User: The target is a bacterial nucleic acid binding OB-fold protein of the tRNA/helicase type.
Target sequence: MRSYSRWLLAAVLWVLASVAWAHHGWSAYDNQNELTLTGTVVSAVFEWPHAEVVIDTGEKQWRVVLAPPSRTRARGLLPEWVTEGATVTVVGYPHRVDEVELRAERIIVGDEAIELR
Starting nanobody, numbered sequentially: EVQLVESGGGLVQPGGSLRLSCAASGFTISSYDMAWFRQAPGKEREFVAESFESVAPDYGASVVGRFTMSRDDSKNTVYLQMNSLRAEDTAVYYCAAKEFHSDDDDFEYWGQGTLVTVSS

A model of the two together, with the target as the first chain:
Amino acid sequence: MRSYSRWLLAAVLWVLASVAWAHHGWSAYDNQNELTLTGTVVSAVFEWPHAEVVIDTGEKQWRVVLAPPSRTRARGLLPEWVTEGATVTVVGYPHRVDEVELRAERIIVGDEAIELR
Amino acid sequence: EVQLVESGGGLVQPGGSLRLSCAASGFTISSYDMAWFRQAPGKEREFVAESFESVAPDYGASVVGRFTMSRDDSKNTVYLQMNSLRAEDTAVYYCAAKEFHSDDDDFEYWGQGTLVTVSS
């Protein structure tokens, strides 16, 4: 008995909303497993509560959570540096549940290292 | 003791302007994410504006273009200039602060709020 798609849609929406849990604090991320990822920017969004970039590392796409937009800009990351096609390196921790989410403590664009934490 | 004290609320006509202030004590605002939120009766708290240091603030979609947040580090105070006010802007306005080293994303310090009423 698997034909009631309304509840499956609600469950899918709750799974998508579980990605938002990553925006409530660093404890949602695996602090025993720091990653350094270099990739090409697919998209970037500078909207409250956190700036985000999607990067393609060649193997998969990562959704990278940055600092709040005002802090991210204040630390020196300009939105035009992370437009589609830009190469970036991020240093951070993967989400404990979402295999494609990482929260960055640092983002590197060219020679500029931007501290986010 | 950390305190945030909002002031400047009041009754204003549609199309009018108000300037809110939030004086901080017990910390320096330069190392905090400072924000304005508002809450209308029966509604959830709504994001209004956020700023870190002197860089351009972020704004909620409902207020962008009408509201301007600013900081005065010498007075340890943040401001919200509200222009072109509408009845929908009627709410209690809160100042909030979060230390940027906190592992928790939630704002940890809140003021008591200042009431803004936009009415004919």
């Amino acid at each position: 008995m698997r034909s009631y798609s309304r509840w499956l849609l609600a469950a899918v929406l709750w799974v998508l909303a579980s990605v938002a849990w990553a925006h409530h604090g660093w404890s949602a991320y695996d602090n025993q497993n720091e990653l350094t990822l270099t990739g090409t920017v697919v998209s970037a969004v500078f909207e409250w509560p956190h700036a985000e970039v999607v990067i393609d590392t060649g193997e998969k796409q990562w959704r990278v959570v940055l600092a709040p937009p005002s802090r991210t800009r204040a630390r020196g990351l300009l939105p035009e540096w992370v437009t589609e096609g830009a190469t970036v390196t991020v240093v951070g921790y993967p989400h404990r549940v979402d295999e494609v989410e990482l929260r960055a403590e640092r983002i590197i664009v060219g020679d500029e290292a931007i501290e986010l934490r | 003791e950390v305190q945030l004290v909002e002031s400047g609320g009041g009754l204003v006509q549609p199309g009018g302007s108000l300037r809110l202030s939030c004086a901080a004590s017990g910390f320096t605002i330069s190392s905090y994410d400072m924000a304005w939120f508002r809450q209308a009766p029966g509604k959830e708290r709504e994001f209004v504006a956020e700023s870190f240091e002197s860089v351009a603030p972020d704004y909620g979609a409902s207020v962008v273009g009408r509201f301007t947040m600013s900081r005065d580090d010498s007075k340890n105070t943040v401001y919200l200039q509200m222009n072109s006010l509408r009845a929908e802007d009627t709410a209690v306005y809160y100042c909030a602060a979060k230390e940027f080293h906190s592992d928790d994303d939630d704002f940890e310090y809140w003021g008591q709020g200042t009431l803004v009423t936009v009415s004919s």

Reply: All structures and outcomes here are computed predictions, with no experiment behind them.

User: The first round is D103->W in the binder's CDR3. Better, worse or a tie?

Reply: Far worse, by prediction. D103 pairs its backbone with the target's W26, packs against that residue and forms a salt bridge with target R117. Tryptophan adds bulk and removes the charge, and no reliable pose emerges.

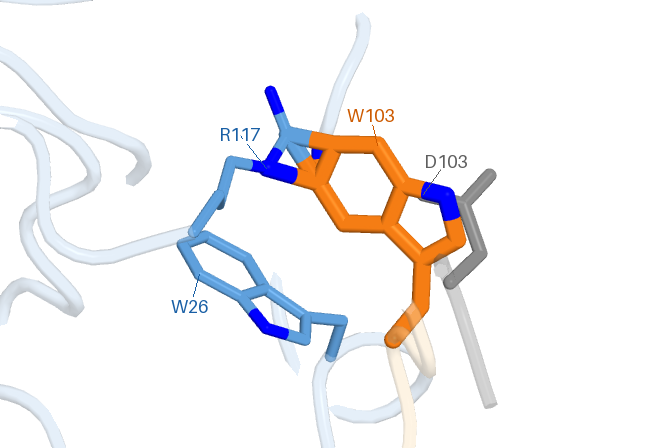
D103->W near target W26 and R117, with the old side chain gray, the new one orange and target residues blue. In every panel, a dashed line is a polar contact in that particular model; the discussion ignores those that don't recur across predictions.

User: What's the call on A56->H in CDR2: keep, cut or indifferent?

Reply: Cut; predicted binding worsens. Both residues hydrogen-bond to target R73 through their backbone, so the contacts don't explain the drop.

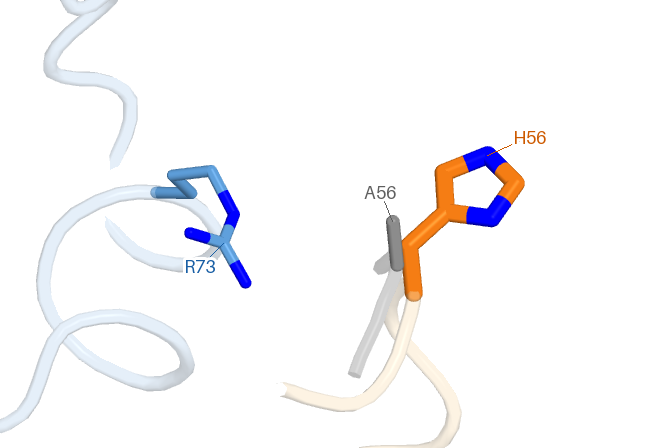
A56->H beside target R73.

User: Does D58->N in CDR2 weaken the interaction?

Reply: Yes, the prediction is much weaker, with no dependable pose. D58 rests against target P69, hydrogen-bonds to the backbone of S70 and forms a salt bridge with R73. Asparagine is similar in shape but neutral, which suggests the charge matters here.

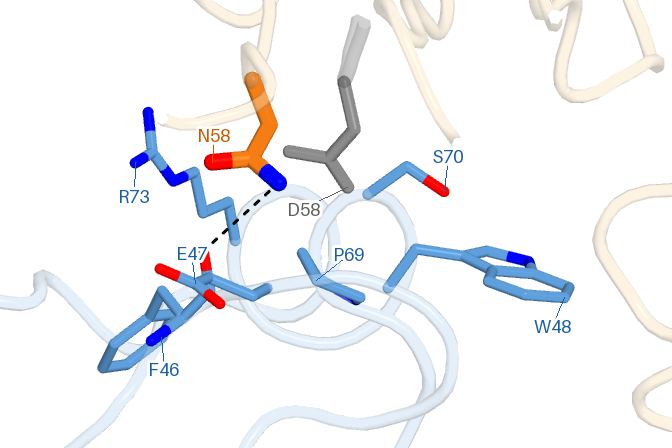
D58->N with target W48, P69, S70 and R73.

User: How is binding affected by A56->H + H101->D, in CDR2 and CDR3?

Reply: Positively, in the prediction, so this pair becomes the running best. H56 packs against target R73 in place of the backbone hydrogen bond, and binder F100 reaches target R117. Binder F52 and D58 lose their contacts with target S70, and D58 its salt bridge. Since A56->H alone hurts, H101->D seems to make the difference, at least alongside H56. Position 101 has no steady contact either way, but extra negative charge may suit this arginine-rich surface.

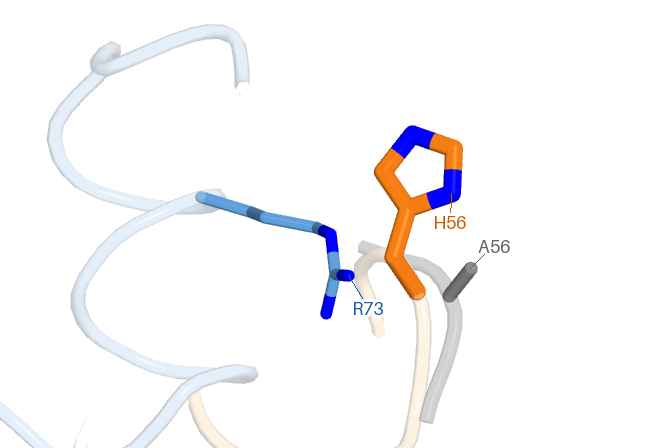
The A56->H half of the pair, beside target R73.

User: Is D33->E + D58->L, in CDR1 and CDR2, an upgrade over the running best?

Reply: No, it's a large predicted downgrade, and the pose becomes uncertain. D33 forms a salt bridge with target R71, while D58 now hydrogen-bonds to the backbone of target W48 and packs against P69. Glutamate lengthens one acid and leucine removes the other; neither swap can be blamed alone.

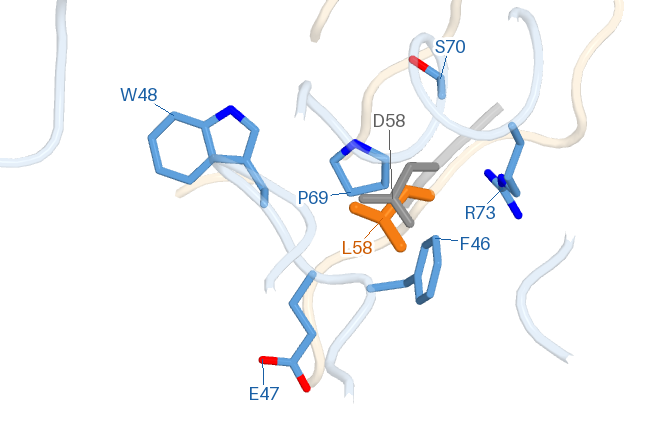
The D58->L half of the pair, with target W48, P69, S70 and R73.

User: Which binds more tightly, the running best or its P57->I variant in CDR2?

Reply: The running best, by a wide predicted margin. P57 only grazes target S70, yet isoleucine leaves no trustworthy pose. Proline restricts the backbone, so it may hold the loop in shape for its neighbours.

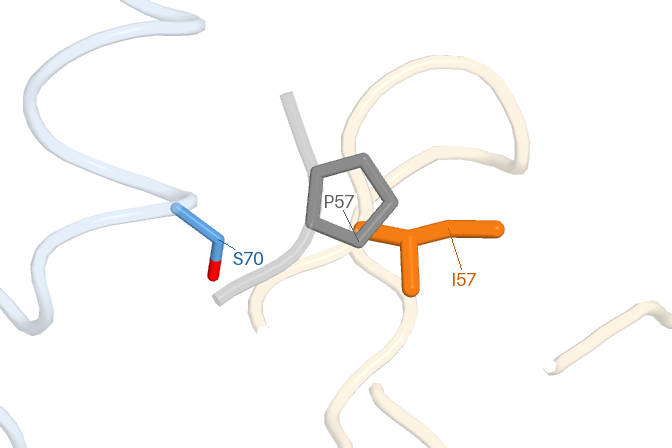
P57->I near target S70.

User: Tag F100->K in CDR3: better, worse or tie?

Reply: Far worse, as modelled. F100 packs against target R71, R75 and R117, whereas lysine only brushes R71. CDR2 recovers some contacts, but these apparently can't offset trading an aromatic ring for a positive charge among arginines.

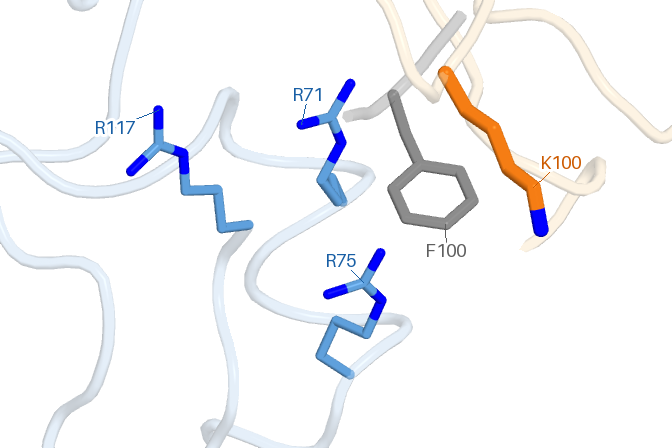
F100->K with target R71, R75 and R117.

User: Keep or cut E108->D in CDR3, or is it indifferent?

Reply: Cut; predicted binding falls sharply. Neither acid touches the target steadily. Binder F100 loses target R117, while H56 and D58 regain polar contacts. Shortening the side chain may disturb CDR3, but the contacts don't account for so large a loss.

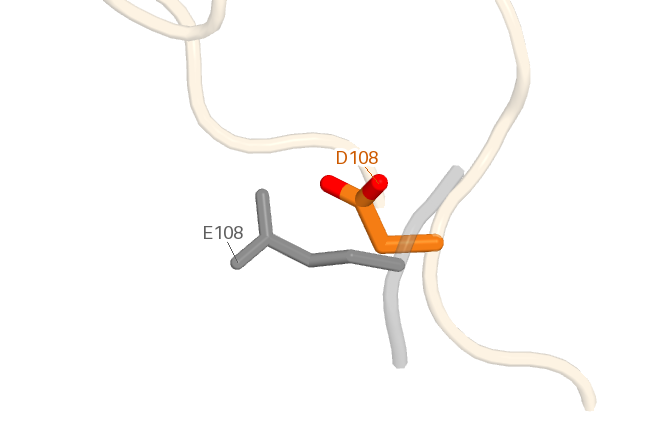
E108->D, with no target residue close enough to draw.

User: Does D103->Y in CDR3 weaken the interaction?

Reply: Yes, greatly, in the prediction. Tyrosine keeps the backbone hydrogen bond with target W26 and packs against W26 and S27, but loses the salt bridge with R117. Aromatic packing seems a poor substitute for that charge pair.

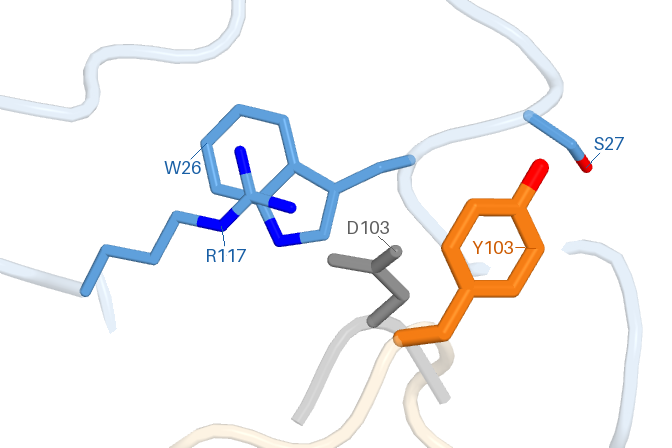
D103->Y with target W26, S27 and R117.

User: And how does D103->E affect binding?

Reply: It doesn't, really, by prediction, so D103 stays. Glutamate preserves both the backbone bond with target W26 and the salt bridge with R117. The position appears to need an acid but tolerate an extra carbon.

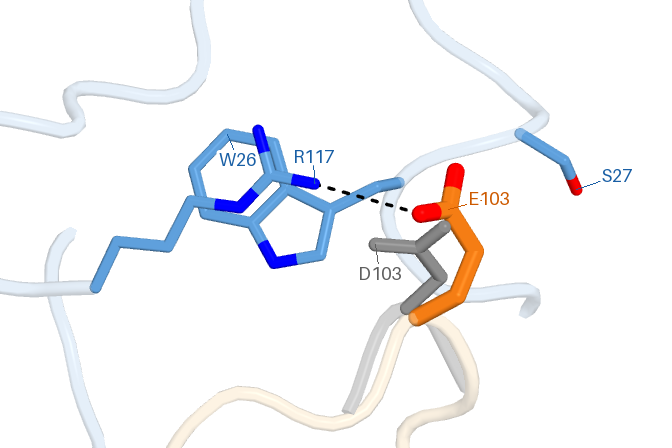
D103->E with target W26, S27 and R117.

User: Is E53->D in CDR2 an upgrade?

Reply: Yes, a predicted upgrade, and the new running best. E53 skims target A74, and aspartate skims both S70 and A74. The larger changes lie elsewhere: binder F52 packs against target S70, and H56 gains a backbone hydrogen bond to S70 and packing on A74. Binder E50 stops packing on target W48, and F100 on R71 and R75. The shorter acid may let CDR2 settle better against the helix.

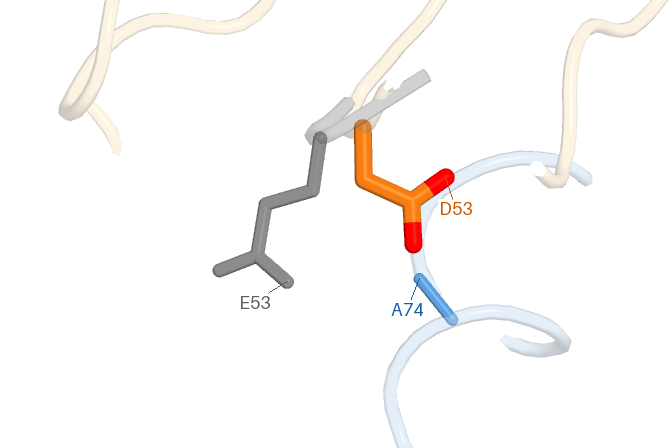
E53->D near target A74, with the old binder laid onto the new pose.

User: Compare D103->W on this background with the running best. Which binds more tightly?

Reply: The running best is predicted to, by far. Tryptophan packs against target W26 and R117 but loses both the backbone bond and the salt bridge. Binder D105 also loses its hold on target H24 and the backbone of G25, suggesting the bulky ring unsettles its neighbour.

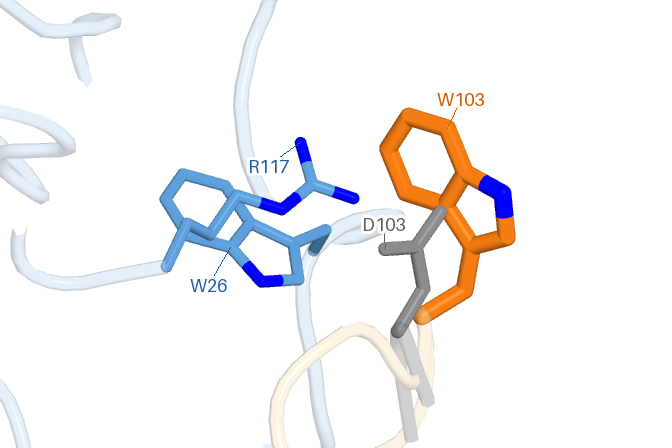
D103->W with target W26 and R117.

User: Is D105->S in CDR3 better, worse or a tie?

Reply: Far worse, as computed. D105 packs against target H24 and G25, hydrogen-bonds to the G25 backbone and H50, and forms a salt bridge with target R103. Short, neutral serine makes only glancing contacts. Binder D103 also loses its packing and salt bridge, so the two acids seem to anchor the loop together.

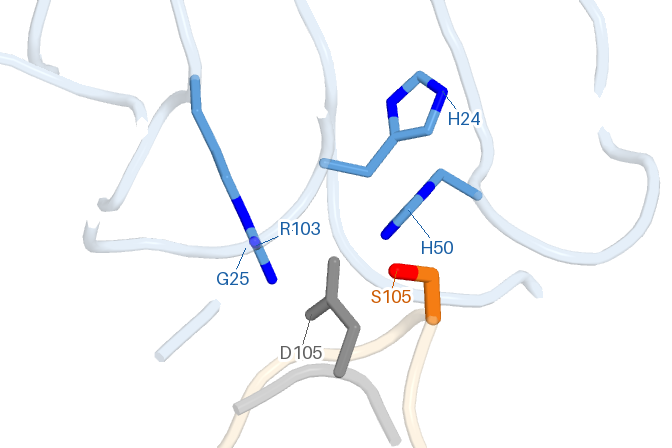
D105->S with target H24, G25, H50 and R103.

User: What's the call on D33->L + D53->Q, in CDR1 and CDR2?

Reply: Cut; predicted binding is much worse, with no credible pose. D33 has no steady contact in the running best, and D53 only skims target S70 and A74. Removing two negative charges near target R71 may be the cost, but the swaps can't be separated.

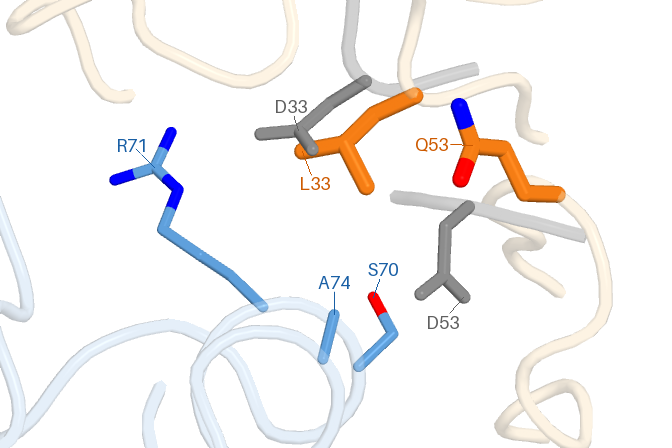
D33->L + D53->Q with target S70, R71 and A74.

User: Does S51->A in CDR2 weaken the interaction?

Reply: No, the predicted interaction is essentially unaffected, and S51 stays. Both residues just brush target S70, so the hydroxyl seems dispensable.

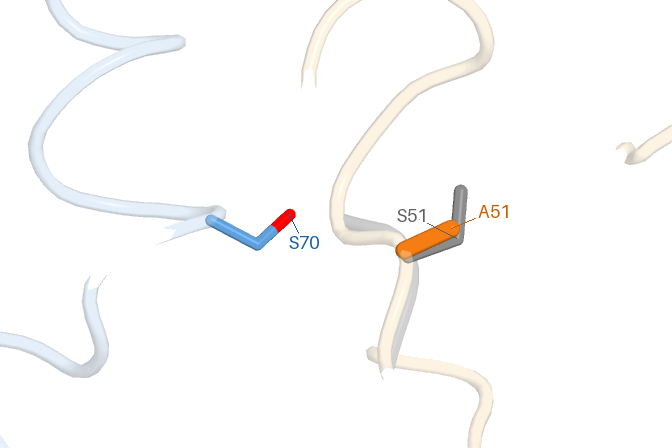
S51->A near target S70.

User: How about the effect of S51->T?

Reply: Next to none is predicted, and the running best stands. Threonine makes the same light contact with target S70, so an extra methyl apparently fits without helping.

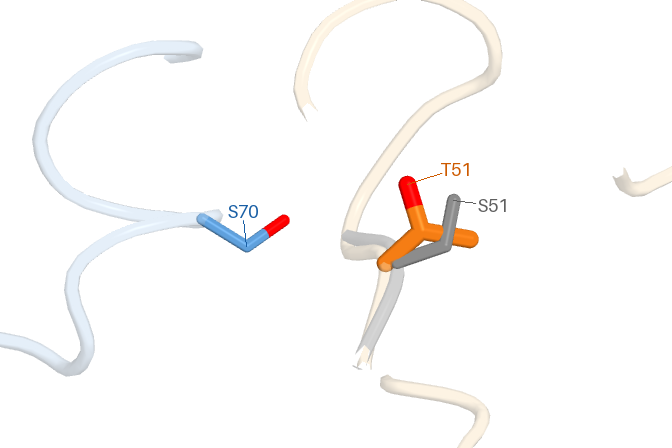
S51->T near target S70.

User: Is F100->K an upgrade over the current running best?

Reply: Yes, it's a predicted upgrade and is carried forward. Both residues hydrogen-bond to target R71 through their backbone. The same swap does badly before E53->D, when the ring packs against three target arginines. With that packing already gone, replacing it may cost little, though the contacts don't explain why lysine gains.

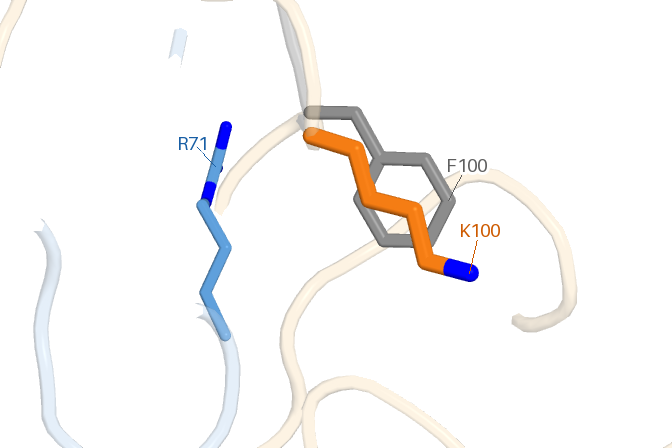
F100->K beside target R71, with the old binder laid onto the new pose.

User: Which binds more tightly, H56->Q in CDR2 or the running best?

Reply: The running best, with a large predicted lead. H56 packs against target R73 and A74 and bonds to S70 through its backbone; glutamine has only a backbone bond to R73. The pose shifts, and despite some new contacts, binder F52 and P57 lose their backbone bonds to the helix. On this background, the ring seems to help seat CDR2.

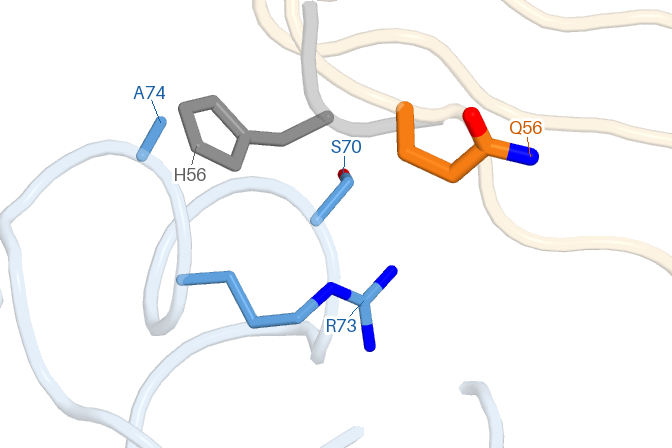
H56->Q with target S70, R73 and A74.

User: Tag S51->R + D53->Y, both in CDR2: better, worse or tie?

Reply: Far worse, by prediction, with no reliable pose. Two small residues that graze target S70 become bulky, and the binder grows more positive facing an arginine-rich helix. Crowding or repulsion could be responsible, from either swap.

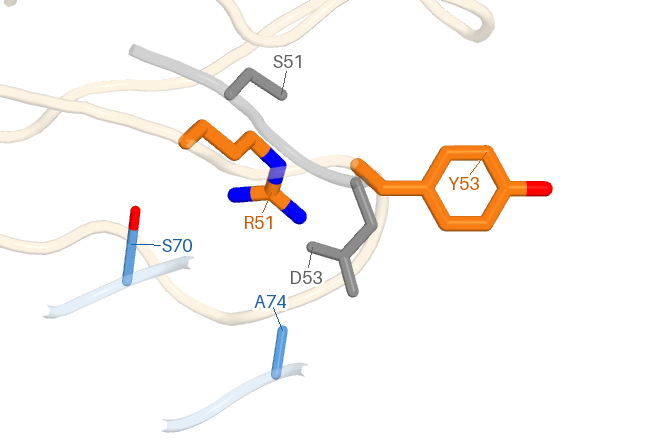
S51->R + D53->Y with target S70 and A74.

User: Which design is best overall?

Reply: The one carrying E53->D + A56->H + F100->K + H101->D. It is predicted to bind far better than the start, with a confidently modelled interface.
Final sequence: EVQLVESGGGLVQPGGSLRLSCAASGFTISSYDMAWFRQAPGKEREFVAESFDSVHPDYGASVVGRFTMSRDDSKNTVYLQMNSLRAEDTAVYYCAAKEKDSDDDDFEYWGQGTLVTVSS

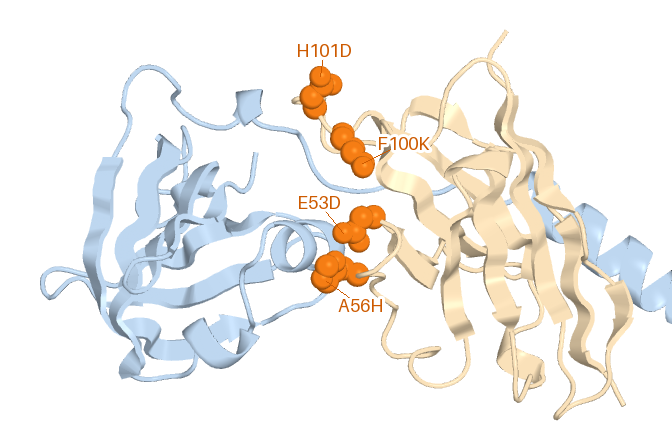
The final complex, target pale blue and binder pale orange, with changed side chains as orange spheres.

User: What does this target want from a binder?

Reply: The predictions favor acids facing its arginines. Binder position 103 takes aspartate or glutamate to meet target R117, while its backbone pairs with W26. Binder D105 meets target R103, D58 meets R73, and D33 meets R71, although D33 is never changed alone.

Along the target helix, they favor binder F52 and H56 for packing, proline at 57, the shorter acid at 53 and a small residue at 51. H56 is favored only in company with D101, and K100 only once D53 is present. Framework F37 and F47 pack against target W48, and binder E50 hydrogen-bonds to it, but those positions go untested.

The predictions disfavor aromatics at binder position 103, neutral replacements at 58 or 105, and enlarging 51 and 53 together. Even residues with little or no target contact deserve care, since P57->I and E108->D both bring large predicted losses.